Side-chain swaps in a nanobody against a putative cell wall hydrolase

A binder at this site had to meet several kinds of chemistry at once. The target, a putative cell wall hydrolase from a viral metagenome, presented helices and loops in which nonpolar side chains lay among acids, bases and exposed backbone. Covering nonpolar surface is generally favorable, but a polar group stripped of its water needs a new partner.

The target sequence was: MLQPGTILADELDDISVAKTIAGEAIGEGYVGMYAVACVIQNRMIKSSMSKRPILRPVEVTRVGFYGKDNKVALRGYLKAKKALLKLVYTLNRLELKDITGGATHFENVEAYGRPRWSKNMIITCKIGRHTFFKIRERS

The starting nanobody sequence was: QVQLQESGGGLVQAGGSLRLSCAASGSTGYIRFMGWYRQAPGKQREFVAISLRLRTEYAGSVKGRFTISRDNAKNTVYLQMNSLEPEDTAVYYCNVGTRSAQYWGQGTQVTVSA

Computed backbone of the complex, before any changes:
Amino acid sequence: MLQPGTILADELDDISVAKTIAGEAIGEGYVGMYAVACVIQNRMIKSSMSKRPILRPVEVTRVGFYGKDNKVALRGYLKAKKALLKLVYTLNRLELKDITGGATHFENVEAYGRPRWSKNMIITCKIGRHTFFKIRERS
Amino acid sequence: QVQLQESGGGLVQAGGSLRLSCAASGSTGYIRFMGWYRQAPGKQREFVAISLRLRTEYAGSVKGRFTISRDNAKNTVYLQMNSLEPEDTAVYYCNVGTRSAQYWGQGTQVTVSA
């Protein structure tokens, strides 16, 4: 049973995740933001196959995502608030239908070059200006 | 609080089959995943299979031989283990993830004799 303060904390976490998605991909439209949400979901799913699952999307966005506290993130969130919060609701349930081919990482390669962490990863797709990557699976 | 009840382990000859069950009860809320790990003597606990809402995943070593399924109405996950080999001998643990926590069963022994 949730405590009263827990309900407010959940709402703030959802807004933080929504702002992060907007900060990463508002310029790529809804499909781009949906793809970023799929990456968050794929990381949570991958963690569920380990002994220390990530249970909340905000735990994913806390590391390696840069957009949640900047002006782009805030403006993007305010512009697309209803859609983003619905997306985060579906993400919290792990019910997004993945469009990224299982990606756990992405980057705007044209703007920033191919990152060192991607050297041994598989490119799964490109959506908007983002290139999506997954870790090679052992056969 | 969530309680997990595992069943279905035992002794079986190589090539045989077993079906494990794990029922989650108590204040479960929304269950995001149910799955199985195993631990052989002297080895680390390893992933076997997981059932999420929209998909399942398997460790490579059991793919094609084991099938996970889930009855959401009963909050129960099953592991059908076919073509068992001695290297499948282990304690099998149920693992359940809710929105707020994960839970582990006490384990059920599976022993596969040559």

All structures and binding changes here were predicted by a computational model, and none was measured. Residues were numbered sequentially along each chain, not by an antibody scheme.

At the start, the nanobody's first binding loop, CDR1, met the target through Tyr30, Arg32 and Phe33. CDR2 lay against target Ile45, Ser48, Met49 and Glu95, while Gln102 of CDR3 and the framework residues Tyr37 and Phe47 met the target stretch from Met49 to Pro53. Each variant was made from the best design so far, called the template, and compared with it.

Ala101→Tyr, in CDR3, scored about level with the template and was not kept. Alanine had only grazed target Leu55, and the much larger tyrosine did no more. The added ring apparently found no useful surface to cover.

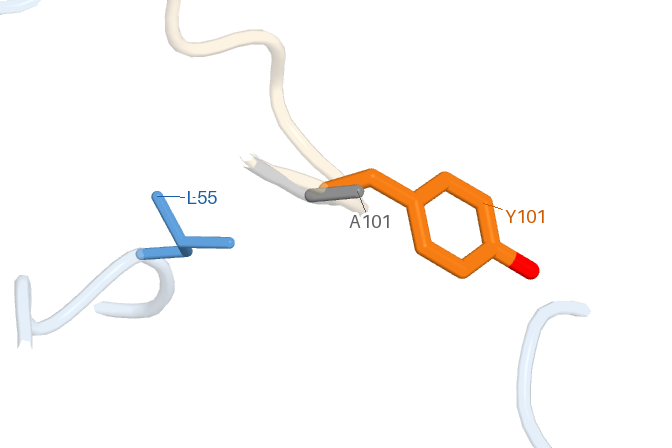
Ala101→Tyr is shown near target Leu55, with the old side chain in gray, the new one in orange and the target in blue. These views use one predicted model apiece and draw its polar contacts as dashes; the text goes by what most predictions agree on, which may be fewer bonds.

Tyr30→Asp, in CDR1, was predicted to bind more weakly. Tyrosine had rested against target Arg93, hydrogen-bonding to that residue's backbone and to target Glu95. Aspartate held no stable contact, although binder Arg32 now leaned on Arg93. It was probably too short to replace the ring, and its charge may have been unwelcome near Glu95.

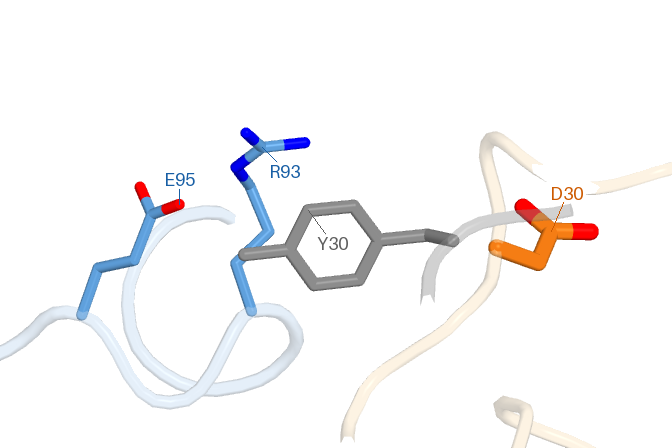
Tyr30→Asp is shown with target Arg93 and Glu95.

Leu54→Arg, in CDR2, left predicted binding essentially unchanged, so leucine stayed. Both side chains lay against target Glu95, and arginine added a hydrogen bond to its backbone. An exposed hydrogen bond often just replaces one made with water, which may explain why this one brought no gain.

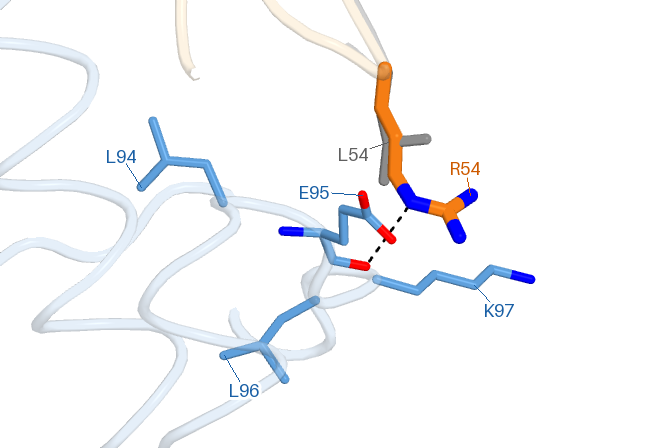
Leu54→Arg appears beside target Leu94, Glu95, Leu96 and Lys97.

Tyr30→Arg underperformed the template in silico. The model could not place the arginine reliably, so what replaced tyrosine's contacts with target Arg93 and Glu95 was unclear. Since an acid and a base had both fared worse here, loss of the ring seemed a likelier common cause than the sign of the charge.

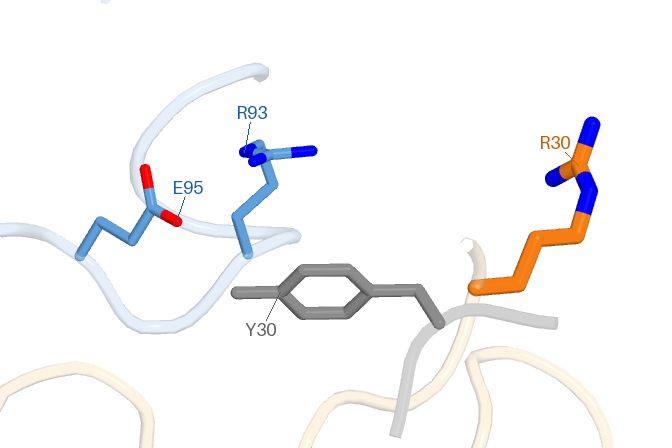
Tyr30→Arg is drawn with target Arg93 and Glu95.

Arg53→Trp, in CDR2, was expected to give a weaker binder. Arginine had lain against target Glu95, whereas the tryptophan's position was uncertain. Its large, rigid ring may have been hard to accommodate beside this target loop, though no specific clash could be identified.

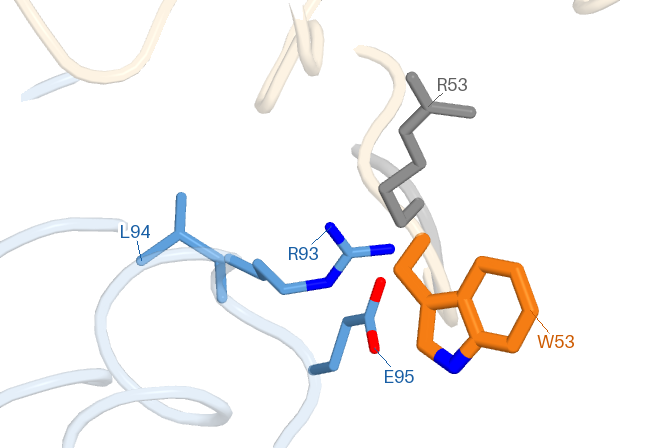
Arg53→Trp is shown near target Arg93, Leu94 and Glu95.

Leu54→Gly scored far below the template. The swap removed the side chain that had covered target Glu95 and yielded no dependable geometry. Glycine also allows the backbone more freedom, so lost packing and a looser CDR2 could both have contributed.

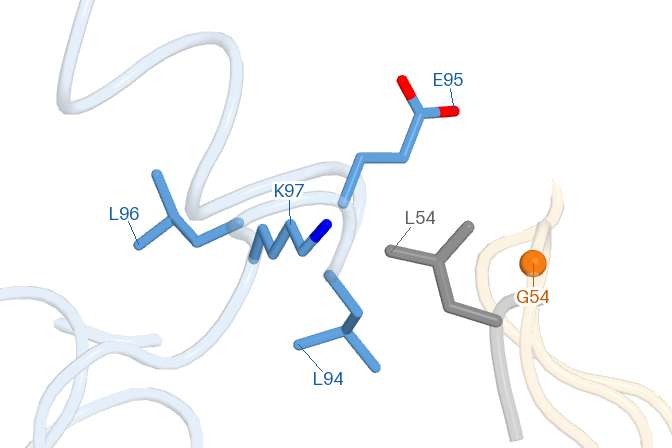
Leu54→Gly is shown with target Leu94, Glu95, Leu96 and Lys97.

Leu52→Arg, also in CDR2, was predicted to weaken binding greatly. Leucine had sat against Ile45 on a target helix, a natural pairing of hydrocarbon side chains. The arginine's placement was unresolved, but forcing a long, charged group into a nonpolar contact was a plausible cause of the loss.

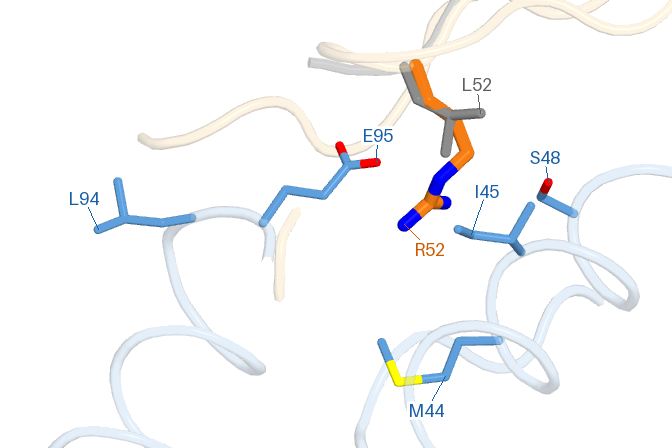
Leu52→Arg appears with target Met44, Ile45, Ser48, Leu94 and Glu95.

Ser100→Gly, in CDR3, scored above the template and was carried forward. Serine had only brushed target Leu55, and glycine made similarly faint contact with target Leu55 and Arg56. These contacts did not explain the gain. Glycine may have let the loop adopt a shape that was less comfortable for serine.

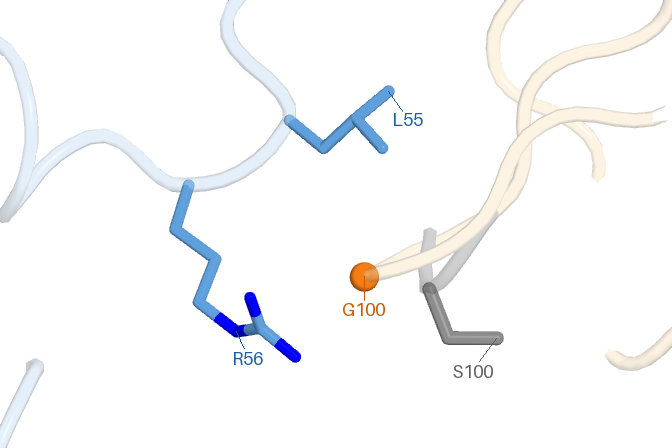
Ser100→Gly is drawn beside target Leu55 and Arg56.

Leu54→Thr, made on the new template, was predicted to bind much more weakly. Threonine scarcely reached target Glu95, which leucine had covered. Elsewhere, binder Arg32 lost a hydrogen bond to target Asn92 and binder Tyr37 lost its packing against target Ser50. New contacts from binder Arg32 to target Leu55 and binder Arg99 to target Asn92 did not compensate. With arginine tolerated but glycine and threonine costly, position 54 appeared to need length.

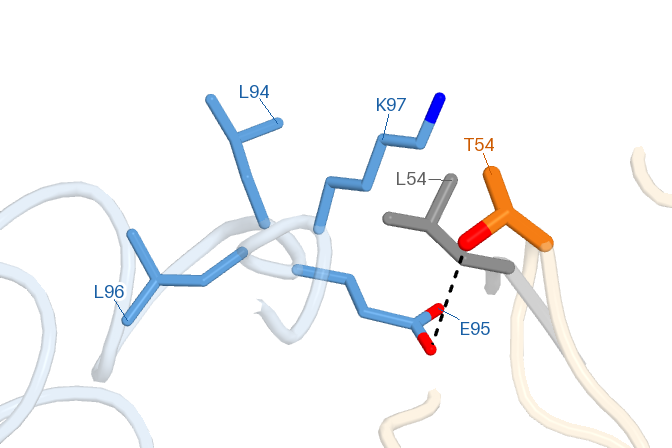
Leu54→Thr is shown beside target Leu94, Glu95, Leu96 and Lys97.

Arg32→Gln, in CDR1, outperformed the template in silico by a wide margin and joined Gly100 in the design. Like arginine, glutamine hydrogen-bonded to the backbone of target Leu55 and Asn92 and rested against target Leu94. It gave up a further hydrogen bond to Asn92, while binder Tyr37 gained contact with target Lys51. Such modest changes did not by themselves account for so large a gain. One reading was that a neutral amide served the same backbone groups without the cost of partly burying a positive charge near target Arg56 and Arg93.

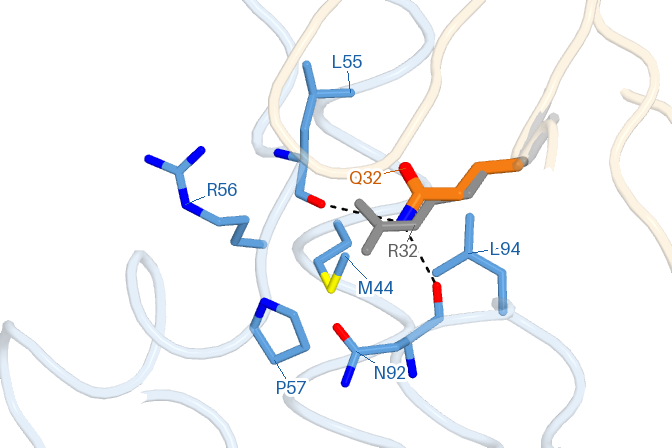
Arg32→Gln is shown among target Met44, Leu55, Arg56, Pro57, Asn92 and Leu94.

With Gln102→Lys, in CDR3, the nanobody was expected to be a weaker binder. Lysine preserved both the hydrogen bond to the backbone of target Lys51 and the contact with target Pro53, but binder Tyr37 no longer lay against Lys51. That loss may have mattered, as may the arrival of a positive charge beside a target loop already carrying Lys51 and Arg52.

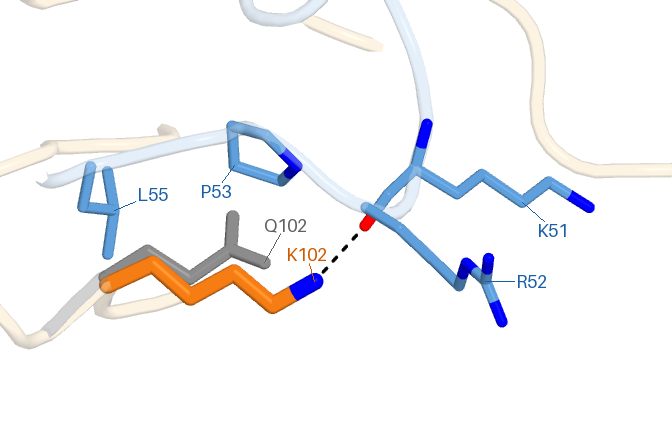
Gln102→Lys appears with target Lys51, Arg52, Pro53 and Leu55.

Arg53→Asn scored about the same as the template and was set aside. Asparagine stayed against target Glu95 and formed a hydrogen bond to the backbone of target Arg93, but binder Tyr30 lost its own bond to that backbone. The interface seemed to have traded one interaction for a similar one.

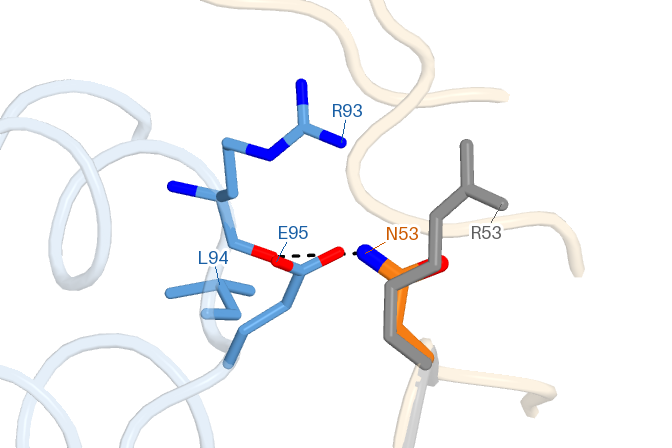
Arg53→Asn is drawn with target Arg93, Leu94 and Glu95.

Arg53→Ala was predicted to strengthen binding, and this variant became the template. Where arginine had pressed against target Glu95, alanine only skimmed target Arg93, Leu94 and Glu95, so added packing was not the explanation. Tryptophan had been worse and asparagine neutral, which suggested that a small side chain helped by staying out of its neighbors' way. Removing the charge could not be the whole story, because all three swaps did that.

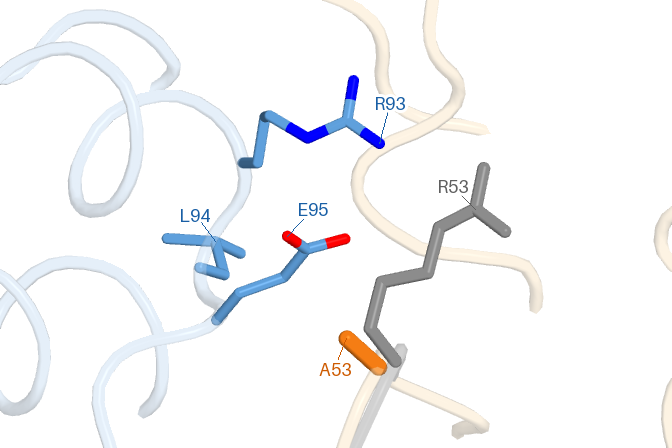
Arg53→Ala is shown beside target Arg93, Leu94 and Glu95.

Phe33→Pro, in CDR1, heavily underperformed the template in silico. The phenyl ring had spanned target Ser48, Pro53 and Leu55, whereas proline met only target Leu94. Binder Tyr30 also lost its hydrogen bond to the backbone of target Arg93, and binder Gln32 lost those to the backbone of target Leu55 and Asn92. Proline restricts the main chain and lacks an amide hydrogen, so it probably distorted CDR1 as well as removing a broad nonpolar contact.

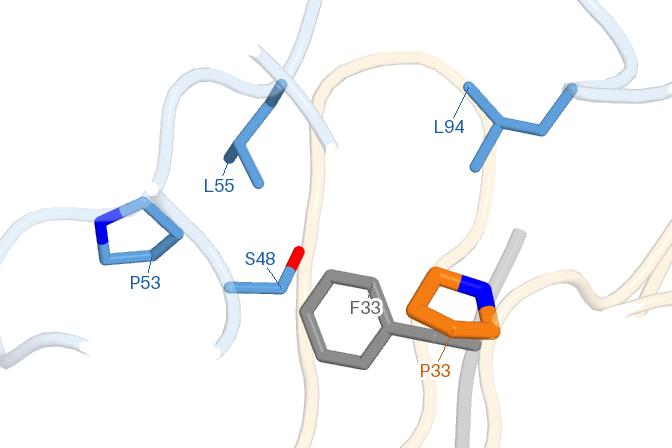
Phe33→Pro is shown with target Ser48, Pro53, Leu55 and Leu94.

Arg55→Phe, in CDR2, made no clear difference to predicted binding and was not adopted. In this template the arginine only lightly touched target Asn42 and Ile45, while phenylalanine settled against target Ile45 and Met49. The pairing looked chemically sensible, and the contacts did not reveal why it earned nothing.

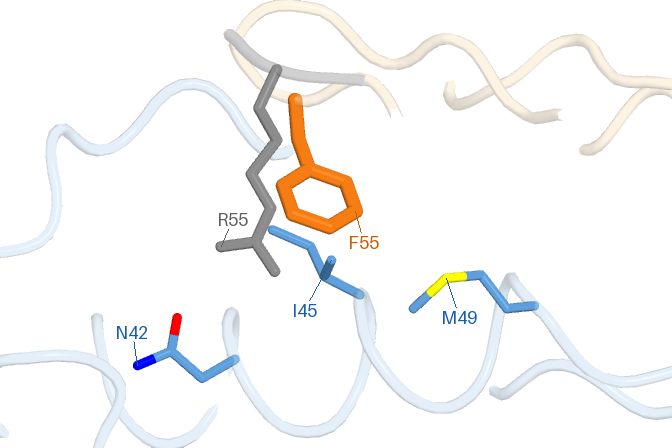
Arg55→Phe appears near target Asn42, Ile45 and Met49.

Arg99→Tyr, in CDR3, scored on a par with the template, which kept its arginine. That arginine formed salt bridges with target Asp10 and Asp14, lay against Asp10, and hydrogen-bonded to the Asp10 backbone and to target Asn92. It also sat near the like charge of target Arg56. Tyrosine instead rested on target Arg56, Pro57 and Asn92, and binder Gly100 gained a main-chain hydrogen bond with the backbone of target Leu55. These gains, with relief from repulsion, apparently balanced the lost polar network.

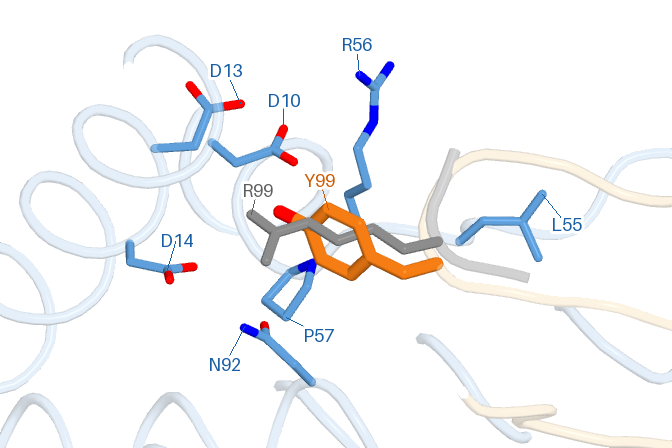
Arg99→Tyr is drawn among target Asp10, Asp13, Asp14, Leu55, Arg56, Pro57 and Asn92.

Arg99→Met was predicted to weaken binding. Methionine gave up arginine's salt bridges and hydrogen bonds and packed only against target Asn92. Removing the repulsion from target Arg56 thus seemed insufficient without compensating contacts like those in the tyrosine variant.

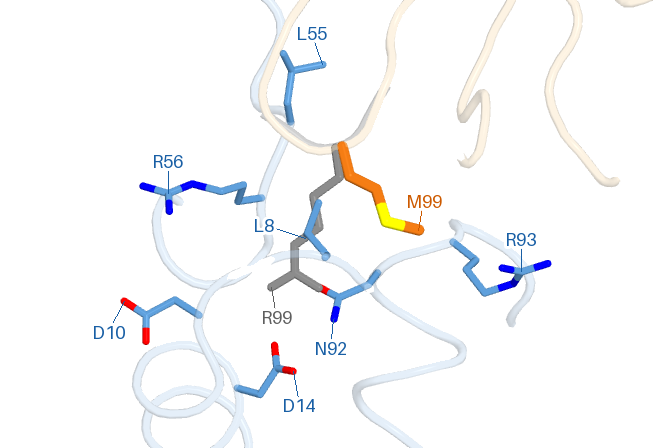
Arg99→Met is shown with target Leu8, Asp10, Asp14, Leu55, Arg56, Asn92 and Arg93.

Tyr30→Phe roughly matched the template in silico, and tyrosine was retained. Lacking the hydroxyl, phenylalanine still lay against target Arg93, but the hydrogen bonds to that residue's backbone and to target Glu95 were gone. Set beside the losses with aspartate and arginine, this suggested that the aromatic ring supplied most of the position's value.

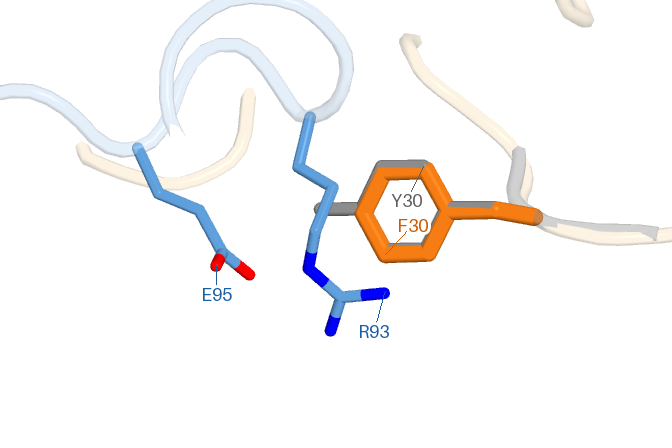
Tyr30→Phe appears beside target Arg93 and Glu95.

The best design overall was Arg32→Gln + Arg53→Ala + Ser100→Gly. It was predicted to bind far more tightly than the starting nanobody, and its interface was modelled with confidence.

Its sequence was: QVQLQESGGGLVQAGGSLRLSCAASGSTGYIQFMGWYRQAPGKQREFVAISLALRTEYAGSVKGRFTISRDNAKNTVYLQMNSLEPEDTAVYYCNVGTRGAQYWGQGTQVTVSA

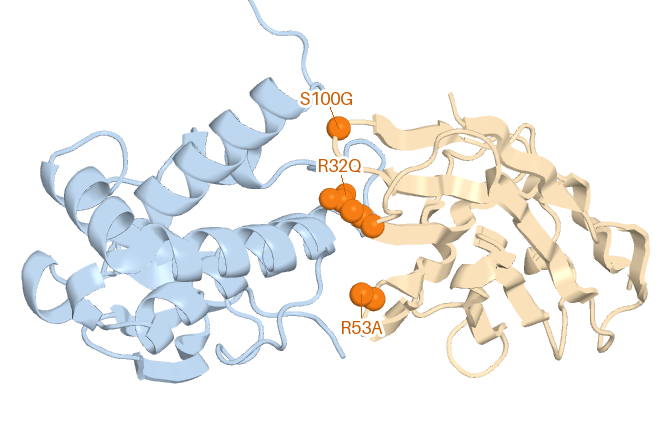
The final complex is shown with the target in pale blue, the nanobody in pale orange and the side chains that differ from the start as orange spheres.

Taken together, the predictions favored a CDR1 with an aromatic ring at position 30 against target Arg93, a neutral glutamine at 32 bonding to the backbone of target Leu55 and Asn92, and phenylalanine at 33 across target Ser48, Pro53 and Leu55. In CDR2 they favored nonpolar leucine at 52 against target Ile45, a small alanine at 53, and a side chain at 54 long enough to cover target Glu95. In CDR3 they preferred glycine at 100 and glutamine at 102, while position 99 could either pair with target Asp10 and Asp14 through arginine or cover target Arg56 and Pro57 through tyrosine. Binder Tyr37, Phe47, Ile50 and Glu57 completed the interface around target Met49, but were never varied, so their preferences remained unknown.

The choices to avoid, by the same predictions, were a charged residue in place of the ring at binder position 30, positive charge at 32, 52 or 102, proline at 33, a bulky ring at 53, a short residue at 54 and methionine at 99. Extra contacts alone were no guide to a better design. The model tended to favor keeping the established packing intact and meeting the backbone of the target's basic loops with uncharged groups.